# Substitutions in a minibinder against amicyanin

Target, amicyanin: MAMGSLMTSLQLPLLLALLWAGNGLASAADHQITITGMKFRSPPAELHFGDVIVWRNDDIFTHTATARDTSFDIDLPAKSEGRMTLSQAGAVDFYCRFHPAVTGKLDVRP

Starting binder: MKIYLEGNEAIFDTVQDAKSAKKYTESKDGDAEVFLDEGKIALRFKTEEEAEKLYKLFVEAINQ

Backbone model:
Amino acid sequence: MAMGSLMTSLQLPLLLALLWAGNGLASAADHQITITGMKFRSPPAELHFGDVIVWRNDDIFTHTATARDTSFDIDLPAKSEGRMTLSQAGAVDFYCRFHPAVTGKLDVRP
Amino acid sequence: MKIYLEGNEAIFDTVQDAKSAKKYTESKDGDAEVFLDEGKIALRFKTEEEAEKLYKLFVEAINQ
């Protein structure tokens, strides 16, 4: 009858320690990239894997944000928004399919 | 993007941009139609005065 009381008292501290170890996770950040005057515009910001790009088309013309490596293609009608989670590290060039001279670059840190 | 004014018409390089400018014109309570004339893509207004007014707004938007 003495063996059942020792097993229950040792398991609870281990579960609490595992829950406590998870508190250090960083939050993803949102980064807005706006299209005005036929240009992609963004503030200087460091981009990290897991961050979100908020594509905002403030132009009167339809645009896209289209990766040259085909990893994304976001349709952006006039005055619309699109959201995209950064799911790969590295540099990628992008452009508008309707206006190929309208270009930009993402440089995503791991 | 190149656009220019010709009488009561704004001339565009592509149908897509002319259609966008038509939608913008409608949002300003204007009225215009897209025409495809031999080698030209025209957004045609009722008057030259209206065409000039909207054309200035298109140029402002392009050059923001």
């Amino acid at each position: 009858m003495a063996m059942g009381s020792l097993m229950t008292s040792l398991q609870l501290p281990l579960l609490l320690a595992l829950l406590w170890a998870g508190n250090g996770l960083a939050s993803a950040a949102d980064h807005q990239i706006t299209i005005t005057g036929m240009k992609f515009r963004s503030p200087p910001a460091e981009l990290h894997f897991g961050d979100v790009i908020v594509w905002r088309n403030d132009d009167i013309f339809t645009h896209t944000a289209t990766a040259r490596d085909t990893s994304f293609d976001i349709d952006l009608p006039a005055k619309s928004e699109g959201r995209m989670t950064l799911s790969q590290a590295g540099a990628v060039d992008f452009y508008c399919r309707f206006h190929p001279a309208v270009t930009g670059k993402l440089d995503v840190r791991p | 993007m190149k656009i220019y004014l010709e009488g009561n018409e704004a001339i565009f390089d592509t149908v897509q941009d002319a259609k966008s400018a038509k939608k913008y014109t409608e949002s300003k309570d204007g009225d215009a139609e897209v025409f495809l004339d031999e080698g030209k893509i025209a957004l045609r207004f009722k008057t030259e005065e209206e065409a000039e007014k909207l054309y200035k707004l298109f140029v402002e938007a392009i050059n923001q």

All structures and changes in binding described here are computed predictions, not measurements.

## 1. S20→D/Y24→F/K56→E

In the binder's first helix, S20 rests on target F61 and hydrogen-bonds to the target's T62 backbone, while Y24 meets target I60. K56, in the second helix, makes no lasting contact.

Under this variant, interaction with the target is predicted to be favoured, and it becomes the parent sequence. D20 keeps serine's contacts and adds packing and another hydrogen bond with T62, plausibly through its longer-reaching carboxylate. F24 still covers I60, and E56 stays clear. Binder M1 also gains target H99, and binder Q16 gains T62. No single substitution can be credited.

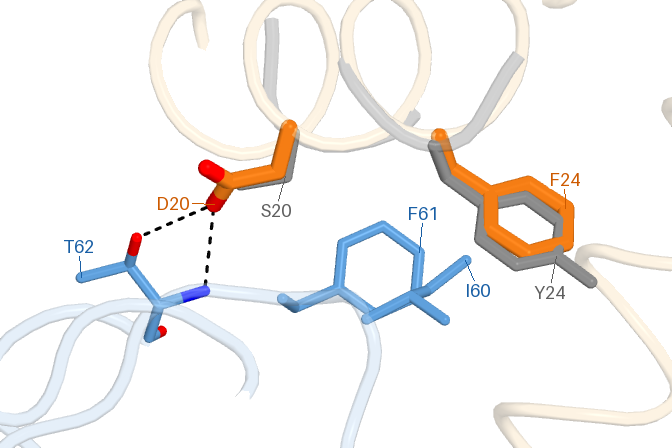
S20→D and Y24→F beside target I60, F61 and T62, with old side chains gray, new ones orange and target residues blue. Dashes in these pictures mark polar contacts in a single prediction; a bond that most other predictions lack is treated as absent in the text.

## 2. Y4→K/A10→V/T14→L

Binder strand residues Y4 and A10 and loop residue T14 all lack steady contact with the target.

With these installed, the candidate is a superior binder in the prediction and becomes the parent sequence. K4 and V10 remain off the interface, but L14 reaches target F98. Leucine against an aromatic ring buries nonpolar surface, the likeliest source of the gain, though it is not tested alone.

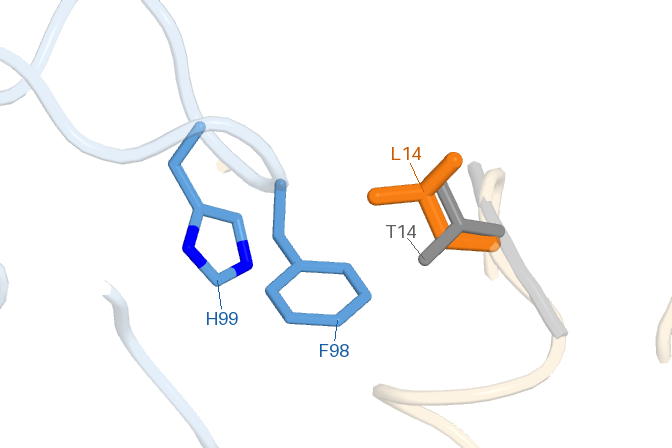
T14→L near target F98 and H99.

## 3. Q16→R/D20→H/F24→L

Along the binder's first helix, Q16 touches target T62 and F98, D20 engages target F61 and T62, and F24 covers target I60.

Following these substitutions, predicted binding is greatly reduced, with no reliable placement on the target. Bulkier side chains at 16 and 20 may disrupt the polar fit around T62. The parent sequence stays.

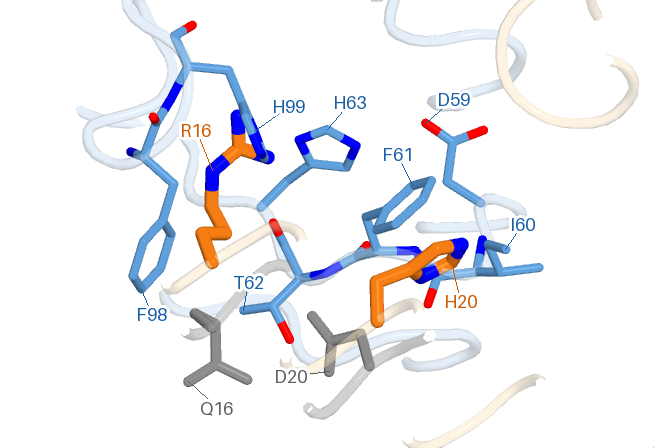
D20→H and Q16→R overlaid on the parent's pose, near target F61, T62 and F98.

## 4. D17→E/A61→I/I62→V

Binder D17 lies against target F61 and H99, hydrogen-bonding to the histidine. In the second helix, A61 touches target I60, and I62 touches target M38 and F61.

Under this variant, the modelled interaction is disfavoured, so the parent sequence stays. E17 keeps the hydrogen bond but stops packing against H99. Binder I61 and V62 keep the same partners, and binder F58 settles against I60. The longer acid or smaller valine may fit less snugly.

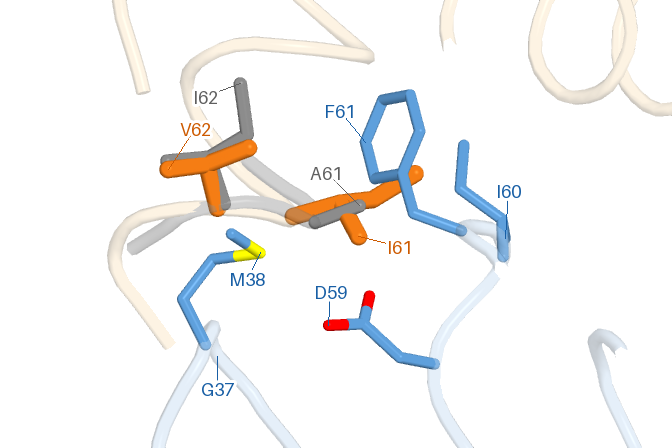
I62→V and A61→I near target M38, I60 and F61.

## 5. D20→N/F58→L/Q64→E

Binder D20 hydrogen-bonds to target T62, F58 grazes target I60, and the backbone of terminal Q64 hydrogen-bonds to target R41.

With these installed, the candidate is predicted to be far inferior, lacking a dependable pose, and is dropped. Asparagine preserves aspartate's size but replaces an accepting oxygen with a donor group, which may suit T62 poorly. Losing the F58 ring could also matter.

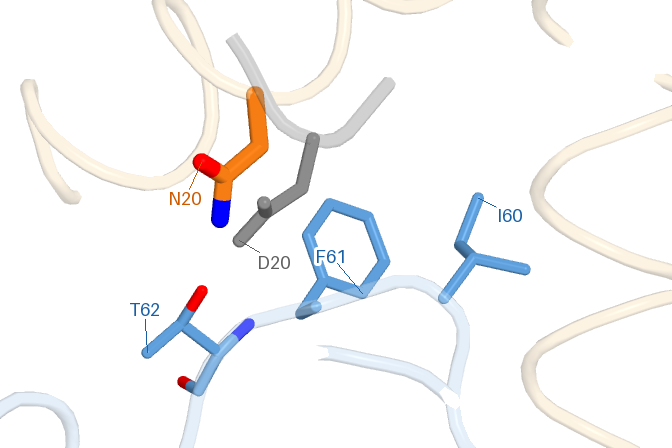
D20→N beside target I60, F61 and T62.

## 6. Q16→E/D20→S/G30→V

Binder Q16 and D20 both contact target T62, while loop residue G30 has no steady partner.

Following these substitutions, computed binding is reduced, and the parent sequence is kept. E16 gains a hydrogen bond to T62, but S20 retains only F61 packing and the bond to T62's backbone. V30 adds no contact, and binder L14 loses target F98. The new bond apparently cannot offset these losses.

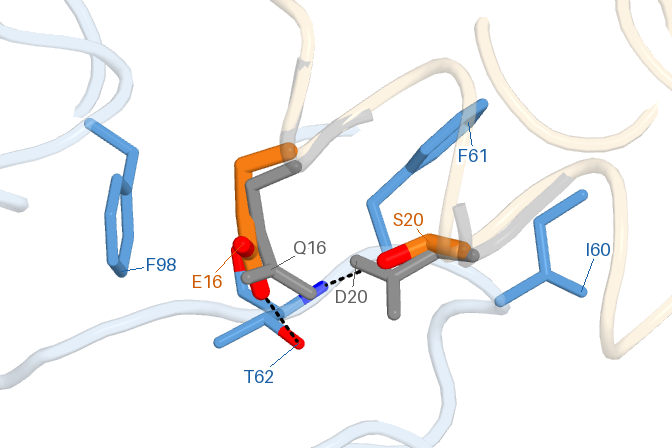
D20→S and Q16→E near target F61, T62 and F98.

## 7. Q16→I/A21→M/I62→L

Binder Q16 meets target T62 and F98, first-helix A21 just brushes target F61, and I62 lies against target M38 and F61.

Under this variant, interaction is predicted to be strongly disfavoured, and no trustworthy complex emerges. Methionine may need more room than position 21 offers, while isoleucine removes the polar tip at 16. The parent sequence stands.

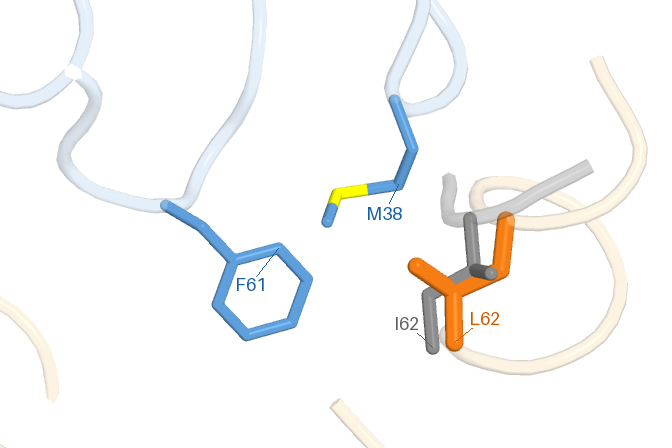
I62→L overlaid on the parent's pose, beside target M38 and F61.

## 8. Q16→S/D17→I/D20→I

Binder Q16 reaches target T62 and F98, while D17 and D20 hydrogen-bond to target H99 and T62, respectively.

With these installed, the modelled binder is far inferior, its position unresolved, and it is discarded. Isoleucine's side chain cannot hydrogen-bond, so both polar anchors are presumably lost.

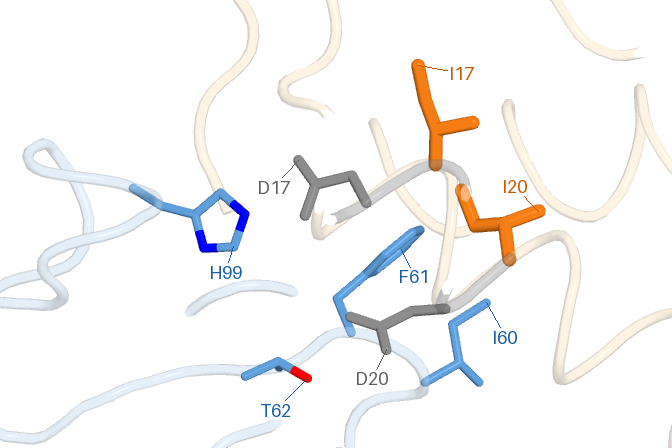
D20→I and D17→I overlaid on the parent's pose, near target F61, T62 and H99.

## 9. Q16→D/G39→D/I62→L

Binder Q16 spans target T62 and F98, loop residue G39 makes no steady contact, and I62 covers target M38 and F61.

Following these substitutions, expected binding is reduced, leaving the parent sequence unchanged. D16 only skims F98, and binder D20 stops packing against T62. L62 keeps both partners and D39 finds none. Aspartate seems too short to replace glutamine here.

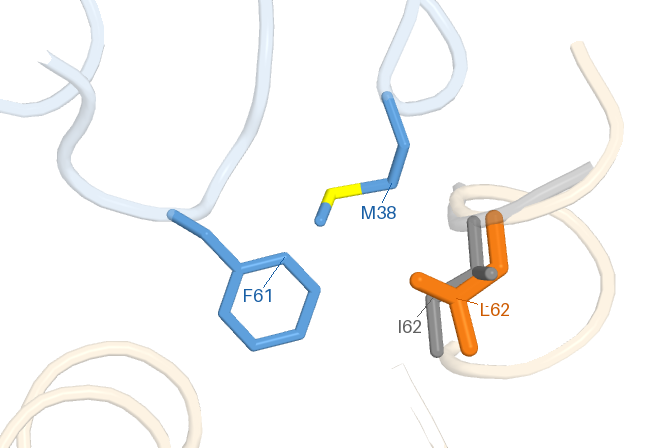
I62→L beside target M38 and F61.

## 10. D20→S/F24→Y/L54→Y

Binder D20 engages target F61 and T62, F24 rests on target I60, and second-helix L54 has no stable target contact.

Under this variant, the predicted interaction is disfavoured, and the parent sequence remains. S20 touches F61 but makes no hydrogen bond to T62, the probable cost. Y24 still meets I60, as binder F58 now does, and Y54 stays off the interface.

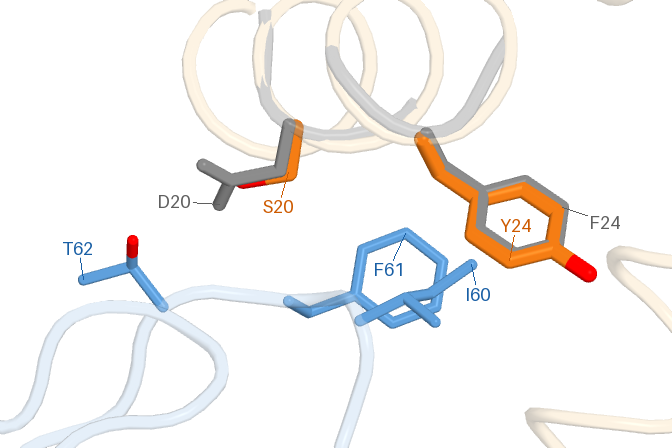
D20→S and F24→Y near target I60, F61 and T62.

## 11. D17→L/A61→N/I62→F

Binder D17 hydrogen-bonds to target H99, A61 touches target I60, and I62 meets target M38 and F61.

With these installed, the candidate is computed to be much inferior, with no credible pose, and is set aside. Leucine forfeits the hydrogen bond, asparagine brings polarity to a nonpolar contact, and phenylalanine may crowd M38. Any could be responsible.

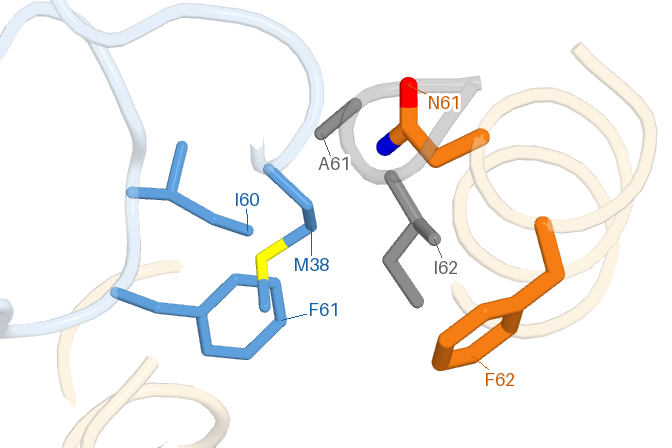
A61→N and I62→F overlaid on the parent's pose, near target M38, I60 and F61.

## 12. L14→F/D20→L/I62→V

Binder L14 rests on target F98, D20 bonds to target T62, and I62 contacts target M38 and F61.

Following these substitutions, predicted binding falls sharply and the pose becomes uncertain. Valine at 62 allowed a defined complex in candidate 4, so suspicion falls more on the lost carboxylate or the larger ring at 14. The parent sequence stays.

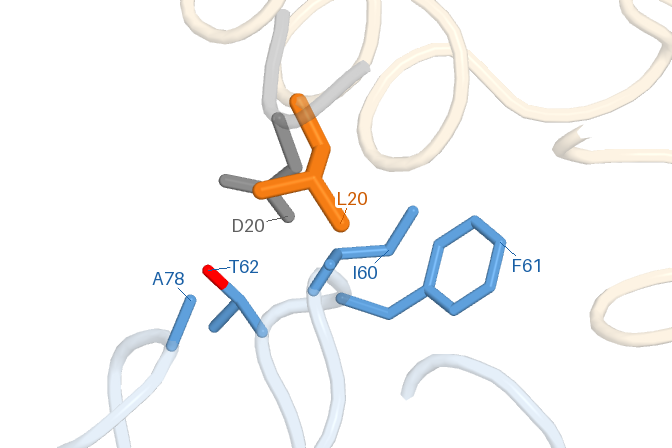
D20→L near target I60, F61 and T62.

## 13. A21→P/F24→Y/Q64→R

Binder A21 lightly touches target F61, F24 covers target I60, and the Q64 backbone bonds to target R41.

Under this variant, the modelled interaction is heavily disfavoured, without a reliable arrangement, and the candidate is dropped. Proline probably distorts the helix carrying D17 and D20, and arginine could repel R41.

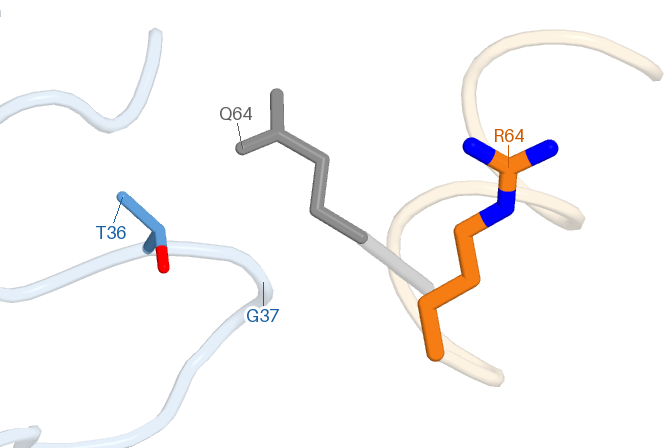
Q64→R overlaid on the parent's pose, near target T36 and G37.

## 14. L14→V/Q16→F/I62→V

Binder L14 and Q16 share target F98, while I62 contacts target M38 and F61.

With these installed, a far inferior binder is predicted, with no well-defined complex. The valines may leave gaps, and phenylalanine may be too bulky beside target T62. The parent sequence is retained.

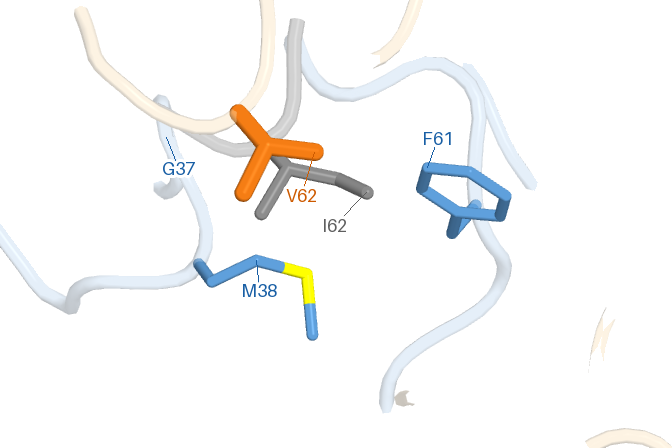
I62→V overlaid on the parent's pose, near target G37, M38 and F61.

## 15. M1→L/A21→K/I62→M

Binder M1 reaches target M38, F61 and H99. I62 shares the first two, and A21 grazes F61.

Following these substitutions, computed binding is greatly reduced and placement is uncertain. Swapping branched and unbranched chains may spoil the fit around M38, while lysine puts bulk and charge near F61. None is carried forward.

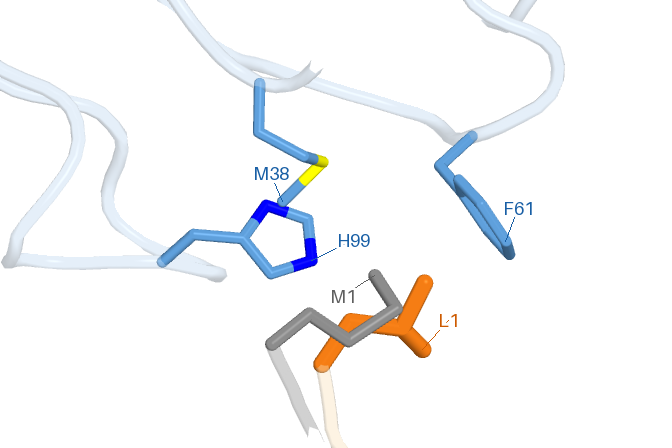
M1→L overlaid on the parent's pose, beside target M38, F61 and H99.

## 16. M1→F/D17→N/F58→M

Binder M1 and D17 both contact target F61 and H99, and F58 brushes target I60.

Under this variant, interaction is expected to be strongly disfavoured, with no convincing pose. A rigid ring may not follow methionine's path, and neutral asparagine may partner H99 less well. The parent sequence holds.

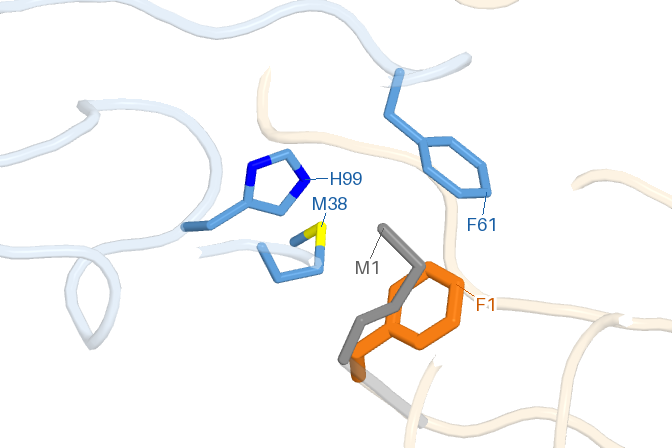
M1→F overlaid on the parent's pose, beside target M38, F61 and H99.

## 17. Q16→L/F24→I/I62→S

Binder Q16 touches target T62 and F98, F24 meets target I60, and I62 covers target M38 and F61.

With these installed, the predicted binder is far inferior, cannot be placed reliably, and is discarded. Serine likely leaves hydrophobic target surface uncovered, and isoleucine lacks the broad face of F24.

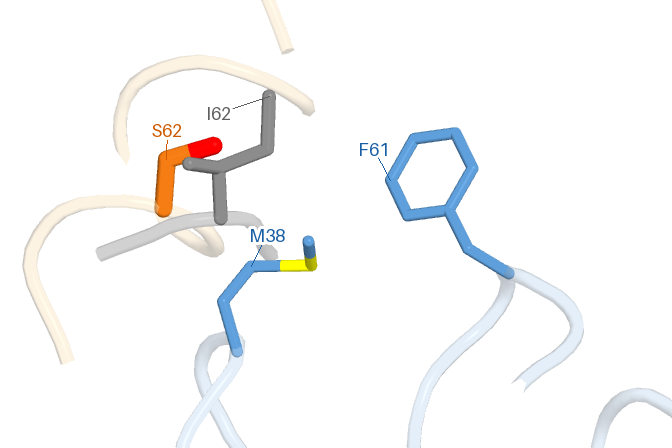
I62→S overlaid on the parent's pose, beside target M38 and F61.

## What the target wants

The best design is candidate 2, carrying Y4→K/A10→V/T14→L/S20→D/Y24→F/K56→E. It is predicted to bind far better than the start, through a confidently modelled interface.

Final binder: MKIKLEGNEVIFDLVQDAKDAKKFTESKDGDAEVFLDEGKIALRFKTEEEAEKLYELFVEAINQ

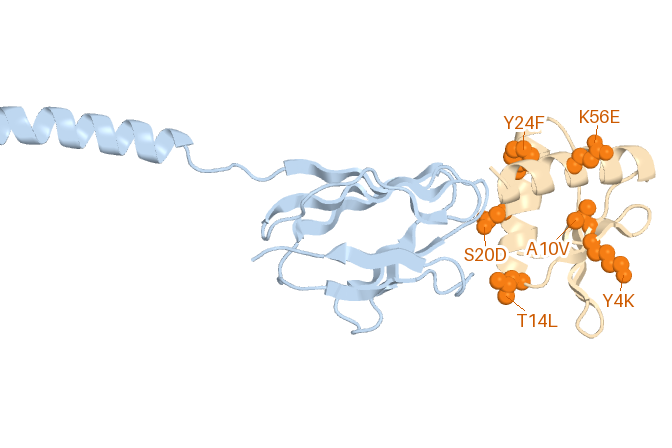
The whole final complex, with the target pale blue, the binder pale orange and side chains changed from the start as orange spheres.

The predictions favour nonpolar cover for the target's hydrophobic loop residues. Binder M1, F12 and I62 gather around target F61, with M1 and I62 also covering target M38. Binder F24 and A61 meet target I60, and binder L14 meets target F98.

Beside this patch, they favour short acids: binder D17 for target H99 and binder D20 for target T62. Binder Q16 has the length and polarity to span T62 and F98, while binder Q64 bonds to target R41 through its backbone.

The modelled results argue against replacing either aspartate with a neutral or hydrophobic side chain, substituting A21 with a long residue or proline, removing the ring at 24, or reshaping M1, Q16 or I62. Because substitutions always come in groups, these single-position preferences remain inferences.